# Reading a binder against a DUF3828 domain-containing protein, change by change

The target is a DUF3828 domain-containing protein from Stenotrophomonas; the sequence shown may be one domain of it.

Target sequence: MSQWTRVCGGLAVALLCAPTAQAGQACDDPVVVARRFQQASMDGLLATPAEVLTPALGRLFAEERDCQEREQGICHLDSDPWLDGQDGEIDAPFAFARVAGSAADVATVEVRYAVWGEPYRVLLSLRQRGDGCWGVDDMTTQRGSRLRDQLTEPL

Starting binder, the first parent sequence: RRLDPDRLSPATREIALAILREAARAAGGEVEPSLAEEFEVRPSRVRDAPPSPESLRRVYHLLLRRLRRNFPGPALREAARRRARELGVPLD

Predicted structure:
């Protein structure tokens, strides 16, 4: 009885407190992932850590880094997608809002900010990775330019 | 993919044109007259502002890519690089 209740009470607590896969597998929601992507990409788009990307976008970034090295500068990425252009100044603050999604494993986050003081926005497309956590899969500028299209367009 | 002259600030455009002029001088004449013409027929649609280091670096590399396609000699590219450094383009 005492062994059972103390240890078994610990068992029930251990099941709850042994957040088994739960605490160790907690994934950030899409808005948090989008915020991390924005923050990391300000130091250089292609330097964005792989853990905030889908494997597909991560591979495109790696290929682009390799291509830029071979071409000694510019490869496919001839603009800053946050600027949607070659020149400009990105102005904080950034505001993030999830847009209604079409599927459970797809999310869209609208990011609002300014370029040279003029309001601007982009859409980040996120998908769940093999581990169930969200990663940024694409970026669509206000003018409709898609990052994955840019990265795969023939030179 | 290529420069958009109308979306570059006047300050950035001035730097780009100065680099082109130096490349032309090194080549003994005009270099990329179609590009200089594009700047003229597509005036800036954005306000004047100090260019960011990333903007200058990006524009410089786009200029070099266009120059390399039509003028492969190293002297032209070295003149462009030297002029860019003088104008504050951060090249490492």

All structures here are computed, and whether a change strengthens, weakens or preserves binding is likewise a computed judgement, not a measurement.

## Tyr47, Asp49 and Val58

What do arginine 47 to tyrosine, alanine 49 to aspartate and arginine 58 to valine do together? In the binder's loops, Arg47 hydrogen-bonds through its side chain to the backbone of target Trp116 and packs on that residue, as does Ala49. On helix 3, Arg58 packs on target Ser79 and Gln86 and hydrogen-bonds to the Gln86 backbone.

The trio is predicted to be tolerated, with no clear gain or loss, so the parent sequence stays as it is. Tyr47 still packs on Trp116, Asp49 hydrogen-bonds to Trp116 but sits near the like-charged target Glu89, and Val58 packs on Asp78 instead. Contacts lost and gained may roughly cancel.

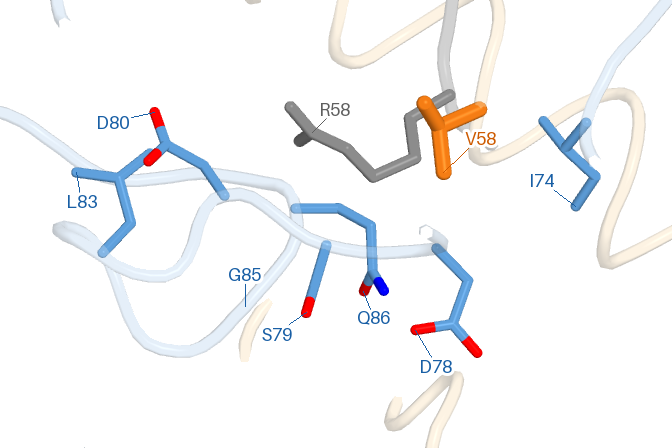
Close-up of arginine 58 to valine, old side chain gray and new one orange, with target residues including Asp78, Ser79 and Gln86 in blue. Each close-up shows one of several predicted models, with close polar atoms joined by dashes; the text goes by what most predictions agree on, which may be fewer bonds.

## Arg64, Met65 and Phe76

How does the parent sequence respond to leucine 64 to arginine, arginine 65 to methionine and leucine 76 to phenylalanine? Arg65, on helix 3, packs on target Ile74 and hydrogen-bonds to the backbone of Cys75. Leu64, beside it, and Leu76, on helix 4, have no steady contact with the target.

This is a far poorer predicted binder, and the changes are dropped. The model no longer places the binder reliably, so there are no new contacts to read. As two of the three residues don't touch the target, the trouble may lie partly within the binder itself, where a charged Arg64 could be a poor substitute for leucine.

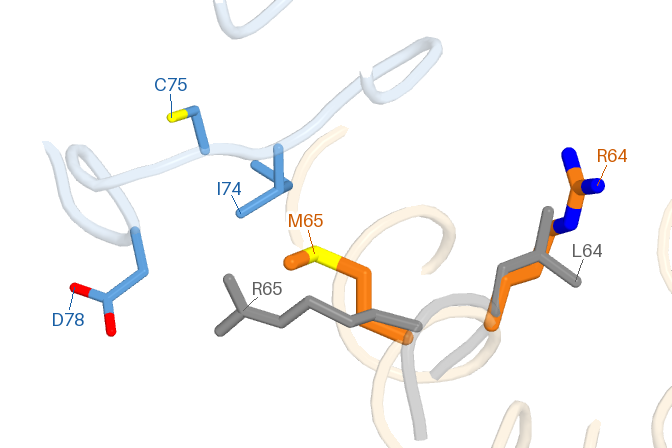
Close-up of arginine 65 to methionine and leucine 64 to arginine, the variant laid onto the earlier design's pose, with target Ile74, Cys75 and Asp78.

## Ala55, Ser58 and Ala61

Can three helix 3 side chains be trimmed at once: serine 55 to alanine, arginine 58 to serine and histidine 61 to alanine? In the parent sequence, Ser55 hydrogen-bonds to target Asp87 and to the Gln86 backbone, Arg58 holds Ser79 and Gln86 as before, and His61 packs on Gly73 and Ile74.

The predicted loss is large, and the parent sequence stands. The interface is not modelled with any confidence. All three replacements are smaller or less polar than what they replace, so a combined loss of contact is a plausible cause, but the design can't say which position matters most.

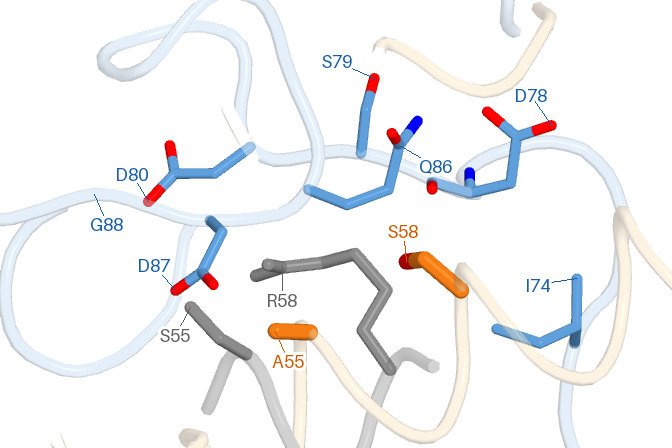
Close-up of arginine 58 to serine and serine 55 to alanine, with target residues including Ser79, Gln86 and Asp87.

## Arg64 and Met65

If leucine 76 is left alone, how do leucine 64 to arginine and arginine 65 to methionine fare as a pair? The old contacts are those already described: Arg65 reaches Ile74 and the Cys75 backbone, while Leu64 has no steady contact.

The modelled interaction again gets much weaker, and neither change is kept. The pose is once more unreliable. Phenylalanine 76 is therefore not needed for the failure, though the pair doesn't reveal whether Arg64, Met65 or both are responsible.

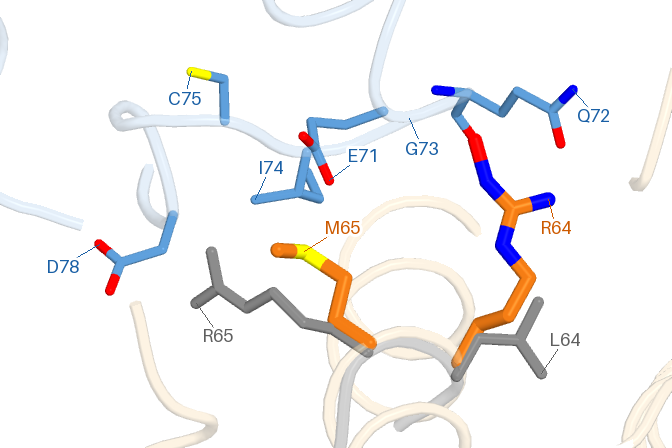
Close-up of arginine 65 to methionine and leucine 64 to arginine, with target residues including Glu71, Ile74 and Cys75.

## Leu5, Ala54 and Met61

What follows from proline 5 to leucine, glutamate 54 to alanine and histidine 61 to methionine? Pro5, in the N-terminal loop, and Glu54, on helix 3, have no steady contact with the target. His61 packs on Gly73 and Ile74.

Together they make a better predicted binder, and all three changes enter the parent sequence. Met61 packs on Ile74, while residues 5 and 54 remain without steady contact. Elsewhere, Arg7 now packs on target Arg143, and Ser55 hydrogen-bonds to the Gly88 backbone; Arg2 loses its backbone bond to Asp78. A flexible, nonpolar methionine plausibly suits isoleucine, but the other two changes may share the credit.

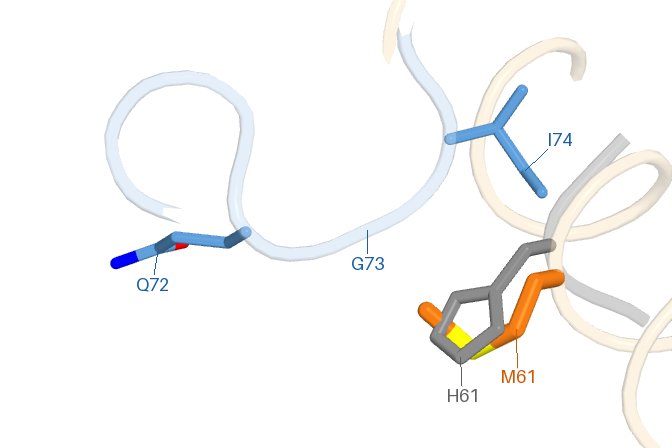
Close-up of histidine 61 to methionine, with target Gln72, Gly73 and Ile74.

## Val3 and Tyr7

Does the N-terminal loop accept leucine 3 to valine and arginine 7 to tyrosine? Leu3 makes only slight contact with target Gln86. The side chain of Arg7 hydrogen-bonds to the Asp84 backbone and packs on Arg143, despite the like charge there.

The pair is predicted to be severely damaging, so the parent sequence keeps Leu3 and Arg7. No dependable interface is modelled. Arg7 has more contact to lose than Leu3, which makes it the likelier source of trouble, though the two are not separated.

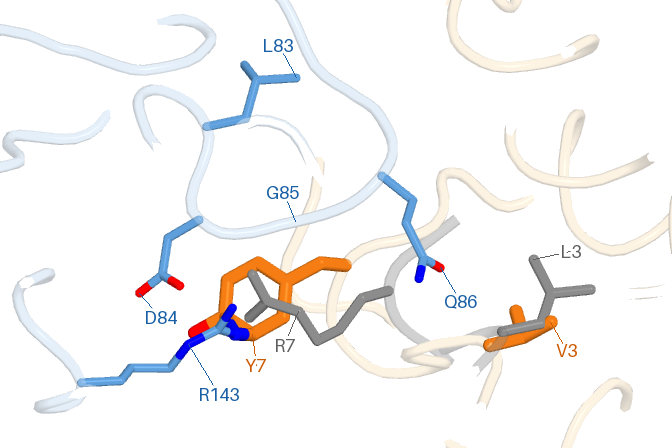
Close-up of arginine 7 to tyrosine and leucine 3 to valine, with target residues including Asp84, Gln86 and Arg143.

## Leu4, Thr52 and Asn58

What becomes of aspartate 4 to leucine, serine 52 to threonine and arginine 58 to asparagine? Asp4 bonds to Gln86 through its own backbone, Ser52 lightly touches Gly88, and Arg58 packs on Ser79 and Gln86 and bonds to the Gln86 backbone.

Predicted binding is much weaker, and the parent sequence is unchanged. Here the pose can be read. Leu4 keeps the backbone bond, Thr52 has no steady contact, and Asn58 touches only Gln86. Ser55 also loses its bond to the Gly88 backbone, although Arg1 gains a salt bridge with target Glu153. Asparagine is shorter than arginine, which may explain the reduced contact at 58.

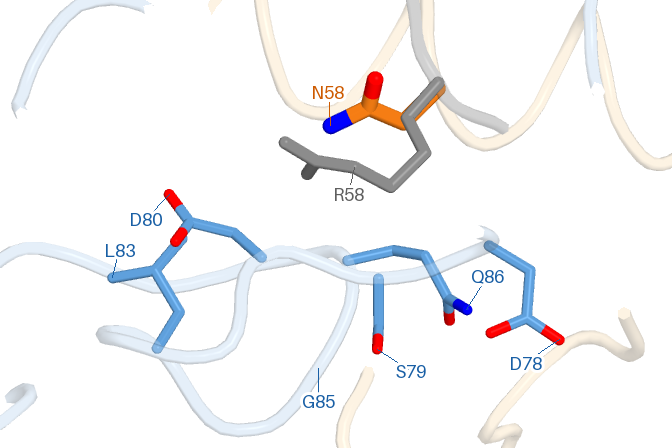
Close-up of arginine 58 to asparagine, with target residues including Asp78, Ser79 and Gln86.

## Met65 and Asp68

Methionine 65 returns with a different partner: how do arginine 65 to methionine and arginine 68 to aspartate perform? In the current parent sequence, Arg65 packs on Ile74 and bonds to its backbone, while Arg68, further along helix 3, only grazes Glu71 and Gln72.

The modelled interaction gets stronger, and both changes are carried forward. Met65 still packs on Ile74, and Asp68 has no steady contact. The notable gain is at Arg1, which now forms a salt bridge with Glu71, packs on Ile74 and bonds to its backbone. Removing the positive Arg68 may leave Glu71 freer to pair with Arg1, but the two changes are not tested apart.

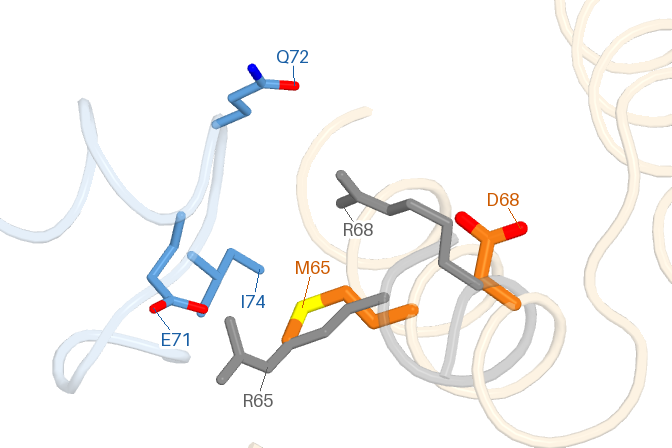
Close-up of arginine 65 to methionine and arginine 68 to aspartate, with target Glu71, Gln72 and Ile74.

## Ala55 and Ser58

With Met61 now in place, what do serine 55 to alanine and arginine 58 to serine do? Ser55 hydrogen-bonds to Asp87 and the Gly88 backbone; Arg58 still packs on Ser79 and Gln86 and bonds to the Gln86 backbone.

This is a far poorer predicted binder, and the parent sequence remains. The pose is again untrustworthy. Alanine can't replace the hydroxyl's hydrogen bonds and serine is much shorter than arginine, so either loss could contribute.

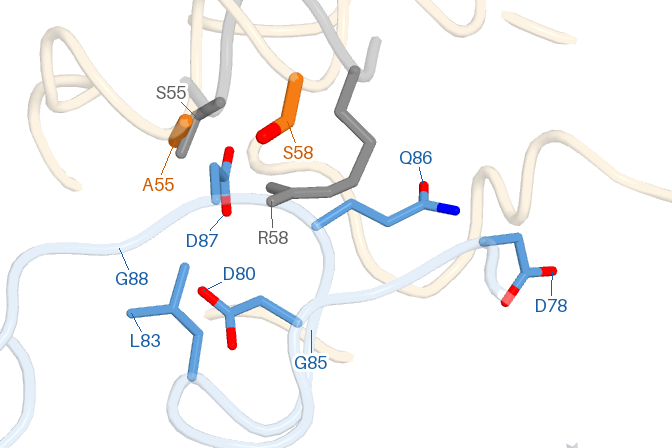
Close-up of arginine 58 to serine and serine 55 to alanine, with target residues including Gln86, Asp87 and Gly88.

## Glu2, Lys7 and Phe8

How much variation does the N-terminal loop allow in arginine 2 to glutamate, arginine 7 to lysine and leucine 8 to phenylalanine? Arg2 bonds to Gln86 through its backbone, Arg7 reaches the Asp84 backbone and Arg143, and Leu8 packs on Gln86.

A large predicted loss follows, and none of the three is kept. The model gives no interface worth interpreting. Glutamate reverses a charge and phenylalanine adds bulk, either of which may be unwelcome; even the charge-preserving lysine can't be cleared.

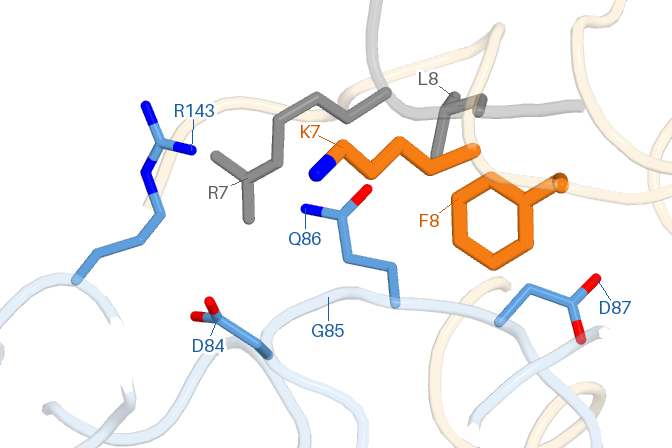
Close-up of arginine 7 to lysine and leucine 8 to phenylalanine, with target residues including Asp84, Gln86 and Arg143.

## Tyr1 and His55

Can aromatic rings serve at both sites, through arginine 1 to tyrosine and serine 55 to histidine? Arg1 pairs with Glu71, packs on Ile74, Cys75 and Leu155, and bonds to the Ile74 backbone; its own backbone bonds to Asp78. Ser55 holds Asp87 and the Gly88 backbone.

The pair is predicted to weaken binding greatly, so the parent sequence is retained. No pose is reliable enough to show new contacts. Tyrosine lacks the positive charge that pairs with Glu71, a likely cost, but histidine 55 may be just as harmful.

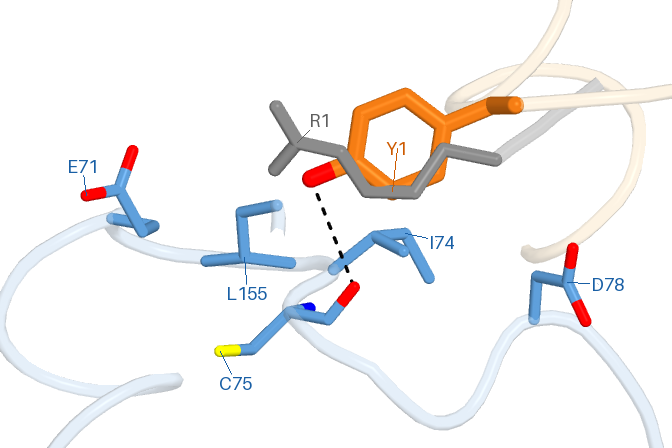
Close-up of arginine 1 to tyrosine, with target residues including Glu71, Ile74 and Leu155.

## Asn4, Glu46 and Glu47

What do aspartate 4 to asparagine, valine 46 to glutamate and arginine 47 to glutamate do to the loops? Asp4 makes its backbone bond to Gln86, Val46 packs on Trp116, and Arg47 now only brushes Trp116 and Glu118.

This is a poorer predicted binder, by a plain rather than a large margin, and the parent sequence holds. Asn4 keeps the backbone bond. Glu46 loses steady contact, Glu47 merely skims Trp116, and neighbouring Ala49 lets go of Trp116 too. A charged glutamate is probably a worse match than valine for the tryptophan's aromatic surface.

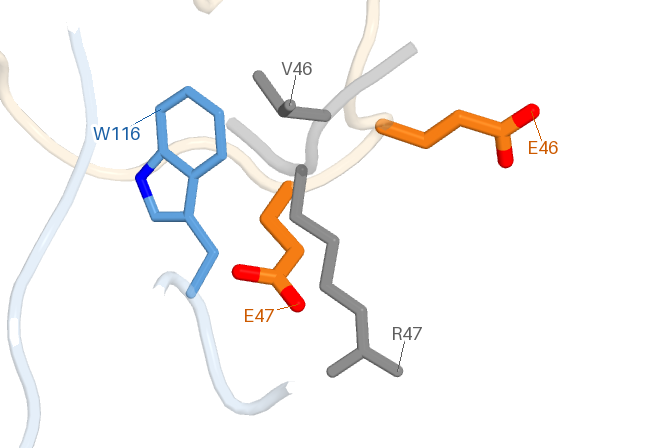
Close-up of arginine 47 to glutamate and valine 46 to glutamate, the old binder laid onto the new pose, with target Trp116.

## Arg3 and Ser58

What if leucine 3 to arginine accompanies arginine 58 to serine? Leu3 has only a slight touch on Gln86, while Arg58 makes its usual contacts with Ser79 and Gln86.

The modelled interaction becomes much weaker, and both changes are discarded. The interface is too uncertain to interpret. Loss of the long Arg58 side chain is one candidate; an added charge at position 3 is another.

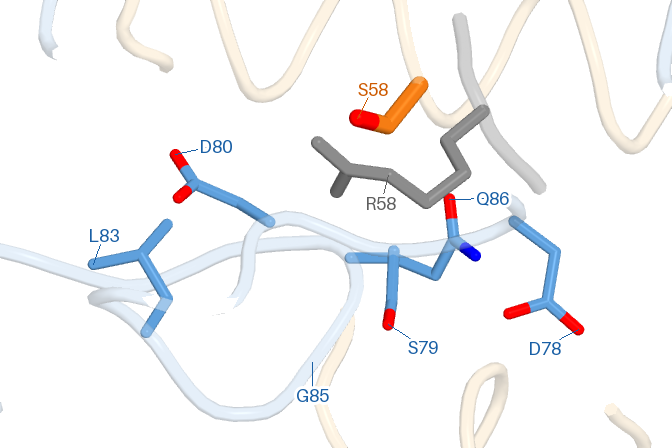
Close-up of arginine 58 to serine, with target residues including Asp78, Ser79 and Gln86.

## Phe24, Ser58 and Leu61

How do alanine 24 to phenylalanine, arginine 58 to serine and methionine 61 to leucine combine? Ala24, on helix 1, has no steady target contact. Arg58 grips Ser79 and Gln86, and Met61 packs on Ile74.

The combination is predicted to be highly damaging, leaving the parent sequence in place. Without a credible pose, the contacts don't settle the cause. Phenylalanine is much larger than alanine and might disturb the binder itself, while Ser58 again removes a long side chain. Leu61 can't be judged in this company.

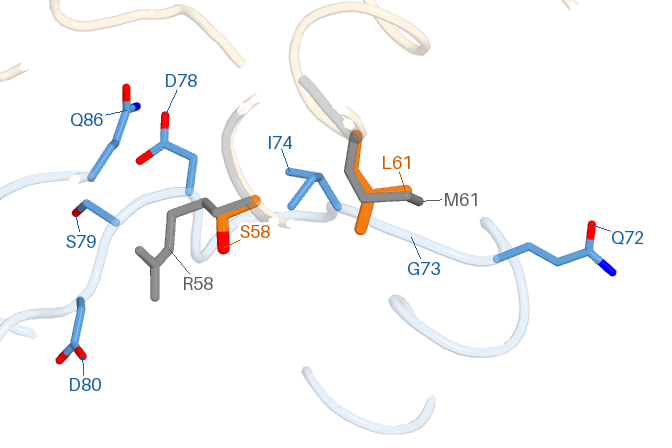
Close-up of arginine 58 to serine and methionine 61 to leucine, with target residues including Ile74, Ser79 and Gln86.

## Leu2, Phe47 and Val62

Do more nonpolar side chains help in arginine 2 to leucine, arginine 47 to phenylalanine and leucine 62 to valine? Arg2 contributes a backbone bond to Gln86, Arg47 brushes Trp116 and Glu118, and Leu62, on helix 3, packs on Ile74 and Gln86.

They give a far poorer predicted binder, and the parent sequence is kept. The model can't settle on an interface. Valine is smaller than leucine and may fill the space by Ile74 less well, but this remains one possibility among three changes.

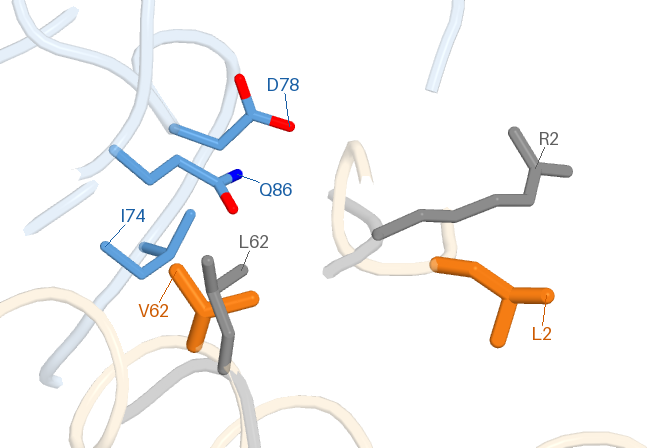
Close-up of leucine 62 to valine and arginine 2 to leucine, with target Ile74, Asp78 and Gln86.

## Arg49 and Ser58

Can alanine 49 to arginine make up for arginine 58 to serine? Ala49 packs on Trp116; Arg58 packs on Ser79 and Gln86 and bonds to the Gln86 backbone.

There is a predicted loss, plain but not large, and the parent sequence stays. Arg49 keeps the packing on Trp116 and adds a hydrogen bond to its backbone. Ser58, by contrast, only skims Gln86. The new contact at 49 apparently doesn't offset what the shorter side chain gives up at 58.

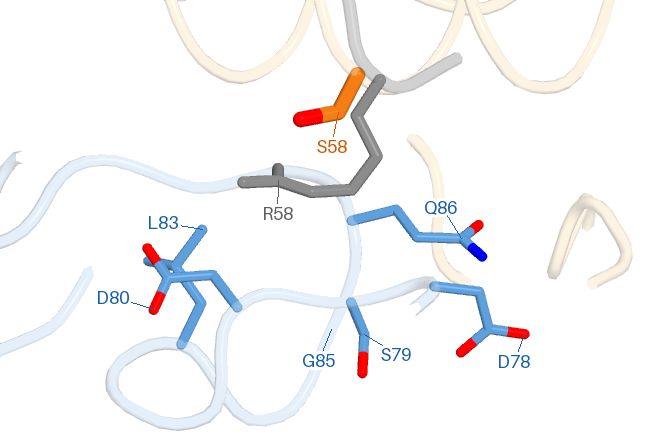
Close-up of arginine 58 to serine, with target residues including Ser79, Asp80 and Gln86.

## Asn1, Gln7 and Tyr50

What do arginine 1 to asparagine, arginine 7 to glutamine and proline 50 to tyrosine do? Arg1 holds Glu71, Ile74, Cys75, Leu155 and Asp78; Arg7 reaches the Asp84 backbone and Arg143; Pro50 lightly touches Trp116.

Predicted binding falls sharply, and the changes are rejected. Asn1 has no steady contact left. Gln7 shifts to Gln86, packing on it and bonding to its backbone, while Leu8 loses its own packing there. Tyr50 only grazes Glu89. Losing the charge that pairs with Glu71 is a likely part of the cost, though the three changes are not separated.

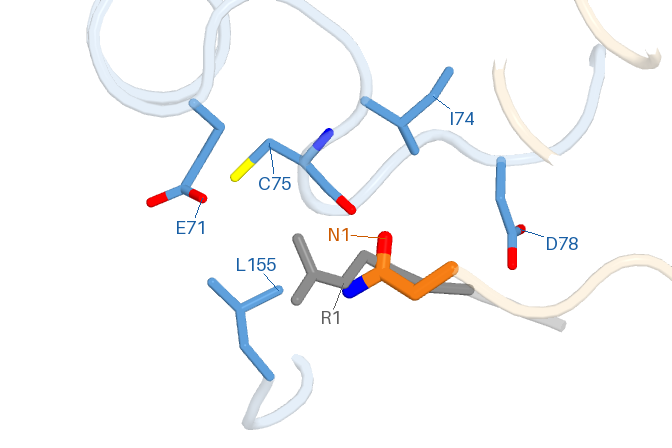
Close-up of arginine 1 to asparagine, with target residues including Glu71, Ile74 and Leu155.

## The overall best sequence

The best design is the parent sequence reached with Met65 and Asp68. It differs from the start by leucine 5, alanine 54, methionine 61, methionine 65 and aspartate 68, and is a far better predicted binder than the starting design.

Best binder sequence: RRLDLDRLSPATREIALAILREAARAAGGEVEPSLAEEFEVRPSRVRDAPPSPASLRRVYMLLLMRLDRNFPGPALREAARRRARELGVPLD

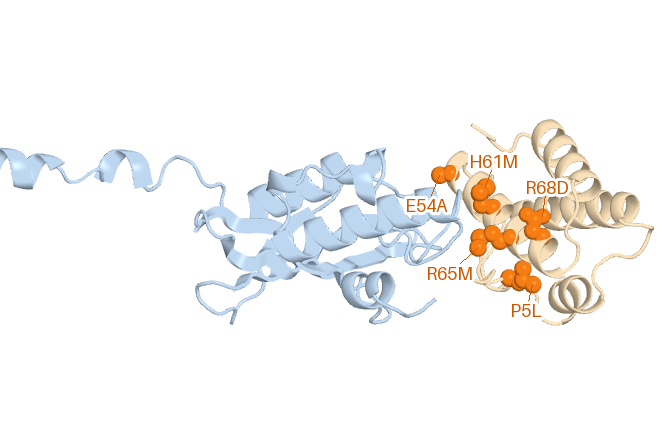
The whole final complex, target pale blue and binder pale orange, with the side chains that differ from the start as orange spheres.

## What this target wants from a binder

Around target Ile74, the predictions favor nonpolar side chains from helix 3: methionine at 61 and 65, beside Leu62. Both methionines arrive with other changes, so their separate worth is unproven. Met65 appears in two failures with Arg64 and in a gain without it, which casts suspicion on Arg64, although the parent sequence also differs.

Near Glu71, they favor a positive Arg1; the designs with tyrosine or asparagine there all do much worse, always with other changes. Arg7 is also best kept, since tyrosine, lysine and glutamine each appear only in large losses.

At Gln86 and Ser79, a long, polar Arg58 looks valuable. Every design with serine or asparagine there is poorer, though none tests the position alone, and valine is tolerated in one mixed design. Ser55 suits Asp87 and the Gly88 backbone, and both designs with alanine and the one with histidine fail badly in company. Ser9 and Thr12 also bond to Asp87 but are never varied.

Against Trp116, small nonpolar Val46 and Ala49 fit, and glutamates at 46 and 47 are best avoided together. At positions 2 and 4, the bond to Gln86 comes from the binder's backbone. Position 4 keeps it with leucine or asparagine, so there the loop's path may matter more than the side chain.